Antibody substitutions against an EAL domain-containing protein

The surface covered by this antibody Fv was a mostly helical patch on an EAL domain-containing protein from an Acidimicrobiales bacterium. It combined a stretch rich in arginine and glutamate with a greasier area around a phenylalanine and a leucine.

Target sequence, possibly one domain of the protein: MKIDKSFVSEMHRRSEEFTIVRSMIDLGHNLGLKVVAEGVEHADDLQLLRRLGCDLAQGYHLARPLPVDELLGWLAAHEPSTILPRASM

Starting Fv: VH: EVQLQESGPSLVKPSQTLSLTCSVTGDSITSNDWSWIRKFPGNKLEYMGYILKSGGTSYHPSLKSRISITRDTSKNQHYLQLSSVTTEDTATYYCANRALEYWGEGTLVTVSA VL: DIVLTQSPATLSVTPGDSVSLSCRASQSVDVILHWYQQKSHESPRLLIKYAEILASGIPSRFSGSGSGTDFTLSINSVETEDFGMYFCQQDLSSPPTFGGGTKLEIK

Backbone model:
Amino acid sequence: MKIDKSFVSEMHRRSEEFTIVRSMIDLGHNLGLKVVAEGVEHADDLQLLRRLGCDLAQGYHLARPLPVDELLGWLAAHEPSTILPRASM
Amino acid sequence: EVQLQESGPSLVKPSQTLSLTCSVTGDSITSNDWSWIRKFPGNKLEYMGYILKSGGTSYHPSLKSRISITRDTSKNQHYLQLSSVTTEDTATYYCANRALEYWGEGTLVTVSA
Amino acid sequence: DIVLTQSPATLSVTPGDSVSLSCRASQSVDVILHWYQQKSHESPRLLIKYAEILASGIPSRFSGSGSGTDFTLSINSVETEDFGMYFCQQDLSSPPTFGGGTKLEIK
């Protein structure tokens, strides 16, 4: 089950899109499906997807979906400033 | 970086319409959703409403008959109008984006005869 | 409207203390609960998004937790610049609503 980037890209700043994404993840899991979120380009969205239990995420110009925790780890290794906004003053 | 600045009158008489302008720099007004918040004496905050990127609006139910939020994309501004004001509308008014990441400096509006 | 109840109303502490501020919602807001700081004569500043995500530029001594109806803002080792008002805010249900605030003041 894939979640379109139009919902994913807005969920960090629009609660309607957040609610839609949460509902789609819950639906996919209730049907026994893996859920892929497309178009992940903001660290906040990726952190939210992890918290919501999304299985796979695709973005940051990577060719294929990765497990959400793996993409978070990749991002921390390659774009520390994006992952470390809470450490910045 | 996004910056917001409120402007408008600081004193309004009862029954008049309060009109405020929010000027946005550092972002296009069509790239975000924009909102108005007010803070009453006693530190009570109220989310008055917002205008979406699409131009659709959402208003606090208690204000719906008196409030209008609009925008002018050519001036990169959005506006608050609150009609039929009373002394209970005395507050500091802030503009912000809908997610409340960026706030203006706030402007105190006193409603007094 | 979803009512957010913040407690305590006032919290008096010495710099260096660690503190927790509570926000309780009248019905579930999932994780769509945000925290703001407002110092005297300043605009509110976003601290925490979605219950636990630290906003850009916010010191790591701030953290948030919770989901559903019970939320906590924690400040590890309060600094002098942290004194002021703290508000929680929900955006799951229209209209978005704020808590009544907690005043963090020097003991």
């Amino acid at each position: 089950m894939k979640i379109d980037k139009s919902f994913v890209s807005e969920m960090h700043r629009r609660s309607e899109e957040f609610t839609i994404v949460r509902s789609m993840i819950d639906l996919g899991h209730n049907l026994g499906l893996k859920v892929v979120a497309e178009g992940v380009e903001h660290a906040d969205d990726l952190q939210l997807l992890r918290r919501l239990g999304c299985d796979l995420a695709q973005g940051y110009h990577l060719a294929r979906p990765l497990p959400v925790d793996e993409l978070l780890g990749w991002l921390a290794a390659h774009e520390p400033s994006t992952i470390l906004p809470r450490a910045s003053m | 970086e996004v910056q917001l600045q409120e402007s408008g009158p600081s004193l309004v008489k009862p029954s008049q319409t309060l009109s405020l302008t929010c000027s946005v720099t550092g972002d296009s007004i069509t790239s975000n959703d924009w909102s108005w918040i007010r803070k009453f004496p006693g530190n009570k905050l109220e989310y008055m409403g917002y205008i979406l990127k699409s131009g659709g609006t959402s208003y606090h139910p208690s204000l719906k008959s008196r409030i209008s939020i609009t925008r002018d994309t050519s001036k990169n501004q959005h506006y608050l109008q609150l009609s039929s004001v009373t002394t209970e509308d005395t507050a500091t008014y802030y503009c912000a984006n809908r997610a409340l990441e960026y706030w203006g400096e706030g402007t105190l509006v006193t409603v007094s005869a | 409207d979803i009512v957010l109840t913040q407690s305590p109303a006032t919290l008096s502490v010495t710099p260096g203390d660690s503190v927790s501020l509570s926000c309780r919602a009248s019905q579930s807001v999932d994780v769509i609960l945000h925290w703001y700081q407002q110092k005297s004569h300043e605009s509110p500043r976003l601290l925490i998004k979605y219950a636990e995500i630290l906003a850009s530029g916010i010191p790591s001594r701030f953290s948030g937790s919770g989901s559903g109806t019970d939320f906590t803002l924690s400040i590890n080792s309060v600094e002098t610049e942290d004194f002021g008002m703290y508000f929680c805010q929900q955006d799951l249900s229209s209209p978005p609503t704020f808590g009544g605030g907690t005043k963090l003041e020097i003991k």

All structures and outcomes here reflect a computed view of the interface, and none was measured in a lab. Binder residues carry HC (heavy chain) or LC (light chain), and unprefixed residues belong to the target. Numbering is sequential along each chain, and the parent is the best design at that point.

1. HC Y50K + LC D91A gave a poorer predicted binder than the starting parent. HC Y50 had only grazed target E16, while LC D91 had hydrogen-bonded to S15 through its backbone. The variant could not be placed reliably, so neither substitution could be singled out.

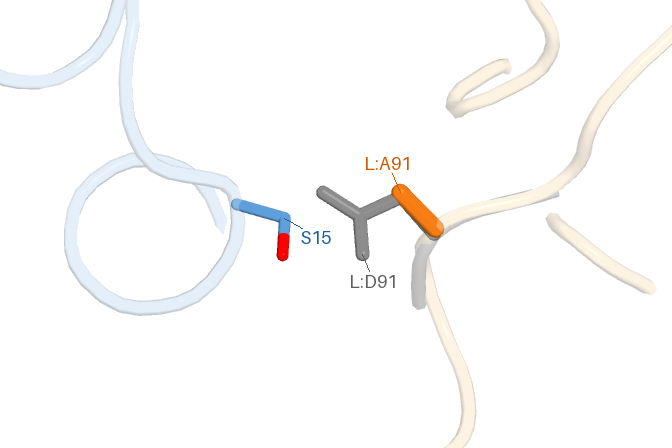
LC D91A is shown near target S15, with the old side chain gray, the new one orange and the target blue. These views use one predicted model apiece and draw its polar contacts as dashes; some don't hold up in repeat predictions, and the text doesn't count them.

2. HC D33Y + HC R98Y was predicted to diminish binding greatly. In the parent, HC D33 formed a salt bridge with target R14, and HC R98 paired with E16 and hydrogen-bonded to S15. No dependable pose emerged, but neutral tyrosines cannot form salt bridges, which probably contributed.

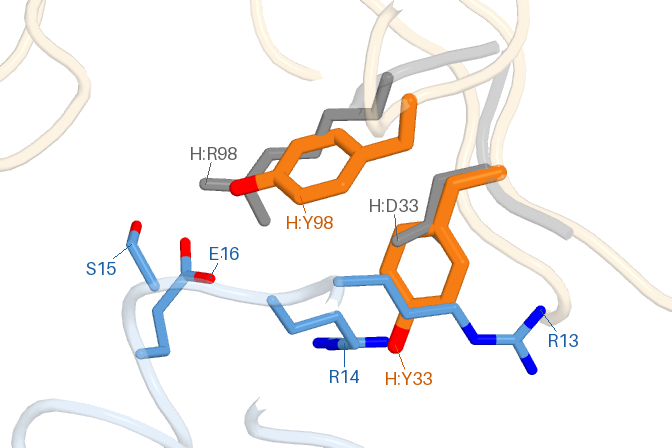
HC D33Y + HC R98Y is laid onto the parent's pose beside target R13, R14, S15 and E16.

3. LC L54E + LC S56I left predicted binding essentially unchanged, and the parent was kept. LC L54 had just brushed target R86 and A87, and the glutamate found no lasting partner. Neither serine nor isoleucine at LC 56 engaged the target steadily, so there was apparently little to lose at these CDR-L2 sites.

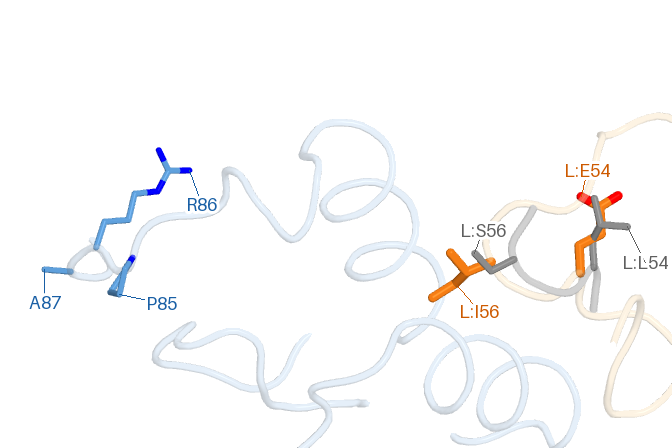
LC L54E + LC S56I is shown with target P85, R86 and A87.

4. HC A99T reduced predicted binding. This CDR-H3 alanine had rested against target R13. A branched, more polar threonine may have fitted less well there, although the variant's pose was too uncertain to confirm that.

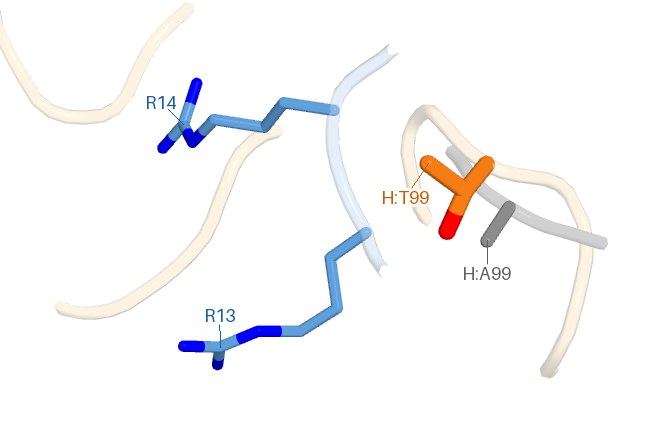
HC A99T is shown with target R13 and R14.

5. HC L52D + LC S94K made a better predicted binder, which became the parent. In CDR-L3, LC S94 had lacked a steady contact, whereas the lysine reached target E16 and formed a salt bridge. HC 52 lost its faint contact with R14, and LC I53 picked up packing against Q47. The new charge pair was the likeliest explanation, but neither substitution was tested alone.

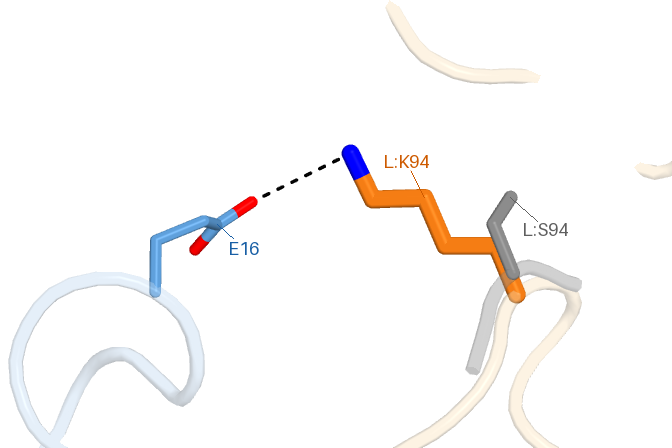
LC S94K is shown with target E16.

6. With LC D91S, predicted binding was about the same, so the parent stayed. Serine kept the backbone hydrogen bond to target S15, and HC R98 gained packing against R14. A main-chain bond needs no particular side chain, which may explain why the carboxylate was dispensable.

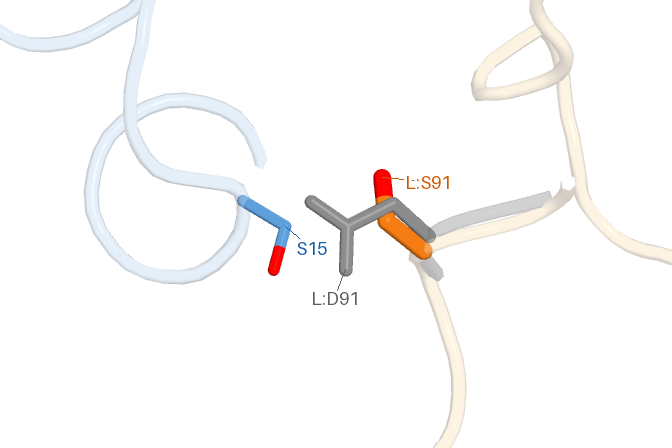
LC D91S is shown with target S15.

7. HC D33T + LC L54I was predicted to diminish binding. Threonine at HC 33 replaced the salt bridge to target R14 with a hydrogen bond, while LC 54 lay against P85 as either leucine or isoleucine. That pointed to the lost charge, since a neutral hydroxyl offers arginine less attraction than a carboxylate does.

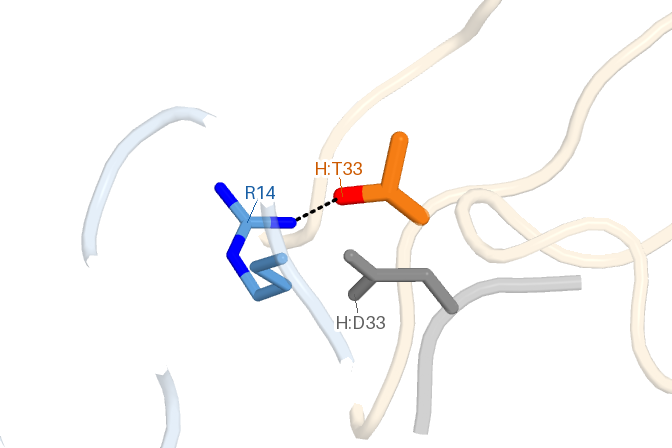
HC D33T is shown with target R14.

8. LC D30Q + LC Y50V produced a far poorer predicted binder. LC D30 had formed a salt bridge with target R22. LC Y50 had nestled against H12, F18 and L48, hydrogen-bonding to the backbone of M11 and H12 and, through its own backbone, to R51. The variant had no trustworthy pose. Glutamine lacks the charge and valine lacks the ring and hydroxyl, so either loss could have mattered.

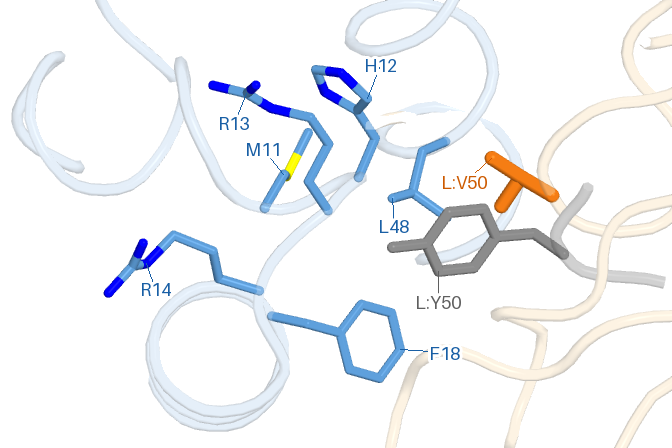
LC Y50V is shown with target M11, H12, R13, R14, F18 and L48.

9. HC R98W + LC L54Y reduced predicted binding. Tryptophan lay against target R13 and R14 but gave up the arginine's salt bridge to E16 and hydrogen bond to S15. LC 54 still touched P85. The polar contacts of HC R98 therefore seemed worth more than aromatic packing, even though the arginine sat near the like charge of R14.

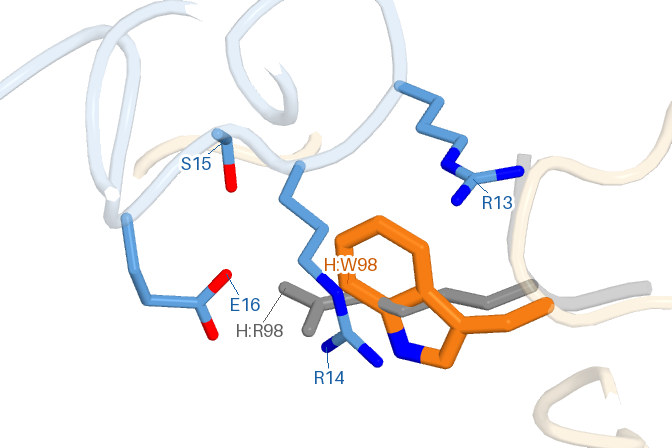
HC R98W is shown with target R13, R14, S15 and E16.

10. LC V31K + LC I32L was a poorer predicted binder. LC V31 had packed against target F18 and R51, but lysine held no steady contact, perhaps because its charge suited neither an aromatic ring nor an arginine. Leucine at LC 32 kept the contacts with S15 and F18, while LC Y50 lost its backbone bond to R51. The missing valine packing was a plausible cause, though it was not isolated.

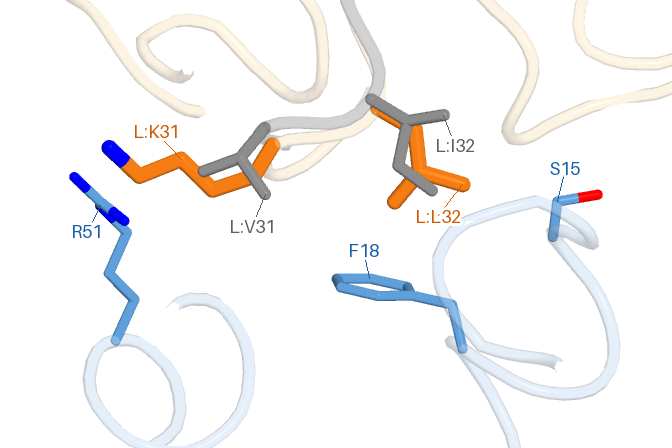
LC V31K + LC I32L is shown with target S15, F18 and R51.

11. For HC D33I + LC S56V, predicted binding was reduced. Isoleucine touched target R14 without pairing with its charge, and LC 56 still had no steady partner. LC I53 also lost its contact with Q47. HC R98 was no longer close to the like charge of R14, but any relief apparently failed to make up for these losses.

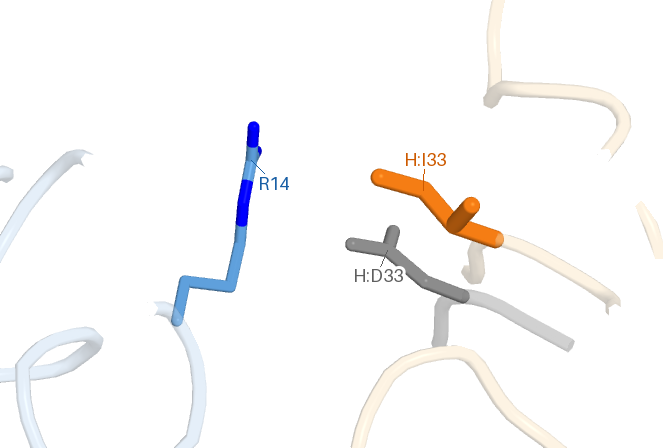
HC D33I is shown with target R14.

12. HC R98F + HC A99L was predicted to diminish binding. The pose shifted, with phenylalanine against target R13, R14, S15 and F18, and HC 99 moving from R13 to H12. HC N32 gained packing on R13, and HC D33 gained hydrogen bonds to the backbone of R13 and S15. However, the salt bridges from HC 98 to E16 and from HC D33 to R14 disappeared, as did the contact of LC V31 with F18. Added hydrophobic bulk again seemed a poor trade for charge pairing.

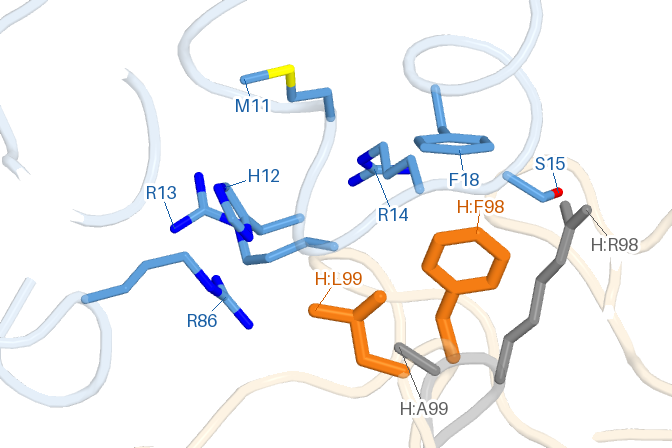
HC R98F + HC A99L is shown with the parent laid onto the new pose, near target H12, R13, R14, S15 and F18.

13. HC N32D + HC K53R was predicted to boost binding, and both substitutions were carried forward. HC N32 had only skimmed target R13, whereas the similarly sized aspartate formed a salt bridge with it. Arginine at HC 53 kept the lysine's bridge to E10, while sitting near the positive charge of R14 as well as R13. The new CDR-H1 acid was the more likely contributor, although the two changes came together.

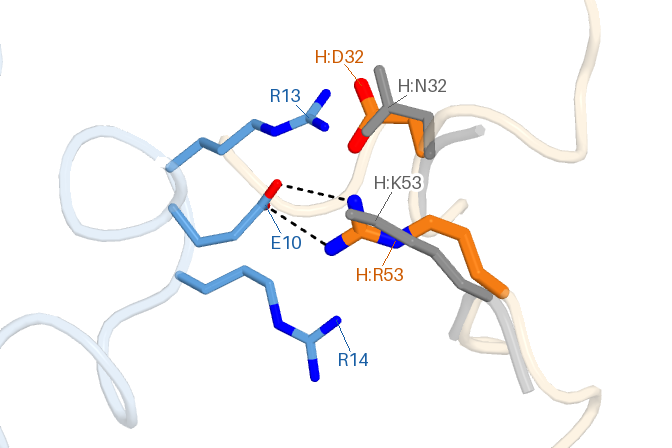
HC N32D + HC K53R is shown with target E10, R13 and R14.

14. HC R53H left predicted binding roughly unchanged and was not kept. Histidine made only glancing contact with target R14, giving up the E10 salt bridge but also the like-charge crowding with R13 and R14. Elsewhere, LC E52 gained a bridge to R86. These effects may have cancelled out.

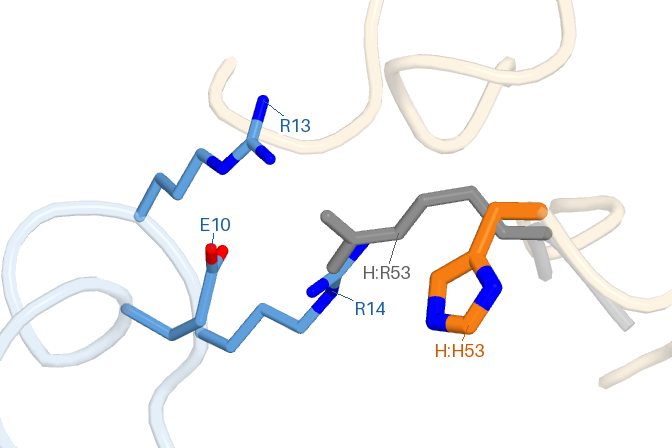
HC R53H is shown with target E10, R13 and R14.

15. LC I32A improved predicted binding and was kept. Isoleucine had pressed against target S15 and F18, while alanine scarcely reached F18. Framework residue LC K49 gained packing against H12 and D44, and the backbone bonds from LC Y50 to R51 and from LC D91 to S15 were lost. The smaller side chain may have let the light chain settle differently, but the contacts did not clearly explain the gain.

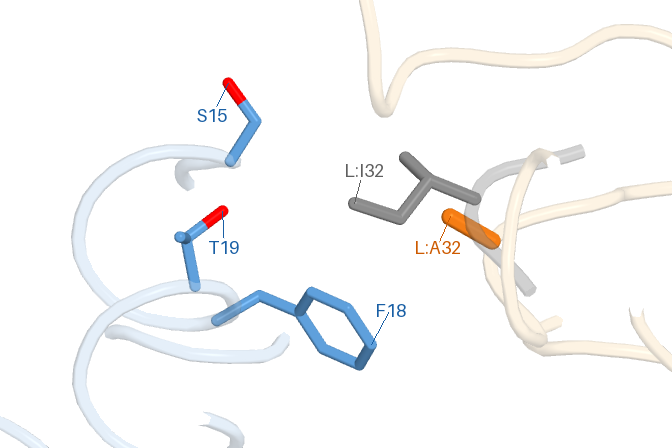
LC I32A is shown with target S15, F18 and T19.

The best design overall was variant 15, carrying HC N32D + HC L52D + HC K53R + LC I32A + LC S94K. It was a far better predicted binder than the starting Fv, with a confidently modelled interface.

Final Fv: VH: EVQLQESGPSLVKPSQTLSLTCSVTGDSITSDDWSWIRKFPGNKLEYMGYIDRSGGTSYHPSLKSRISITRDTSKNQHYLQLSSVTTEDTATYYCANRALEYWGEGTLVTVSA VL: DIVLTQSPATLSVTPGDSVSLSCRASQSVDVALHWYQQKSHESPRLLIKYAEILASGIPSRFSGSGSGTDFTLSINSVETEDFGMYFCQQDLSKPPTFGGGTKLEIK

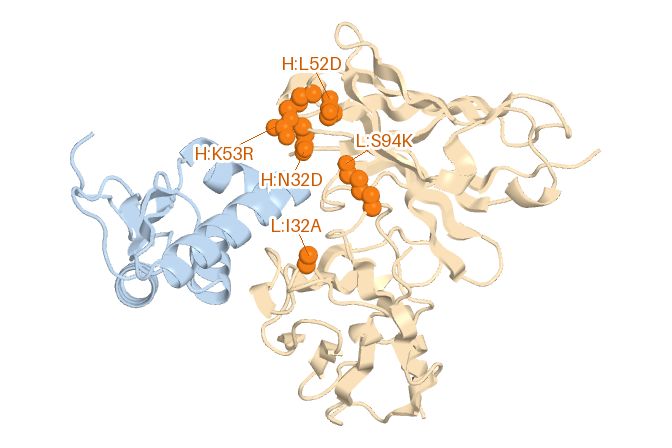
The whole final complex is shown with the target pale blue, the binder pale orange and side chains that differ from the start as orange spheres.

Against this target, the predictions favored matched charges around a compact hydrophobic contact. That meant acids at HC 32 and HC 33 for target R13 and R14, and long basic side chains at HC 98 and LC 94 for E16. LC Y50, LC V31 and LC I53 supplied aromatic and aliphatic cover for the area around F18 and L48, with alanine preferred at LC 32. Salt bridges from LC D30 to R22, LC K49 to D44 and LC E52 to R51 completed the interface, though none was tested alone. HC 53 tolerated histidine, and LC 91 tolerated serine.

The predictions disfavored threonine at HC 99 and variants that neutralized HC D33, put an aromatic residue at HC 98, placed lysine at LC 31, or replaced LC D30 and LC Y50 together. All but the first of those warnings rested on paired substitutions.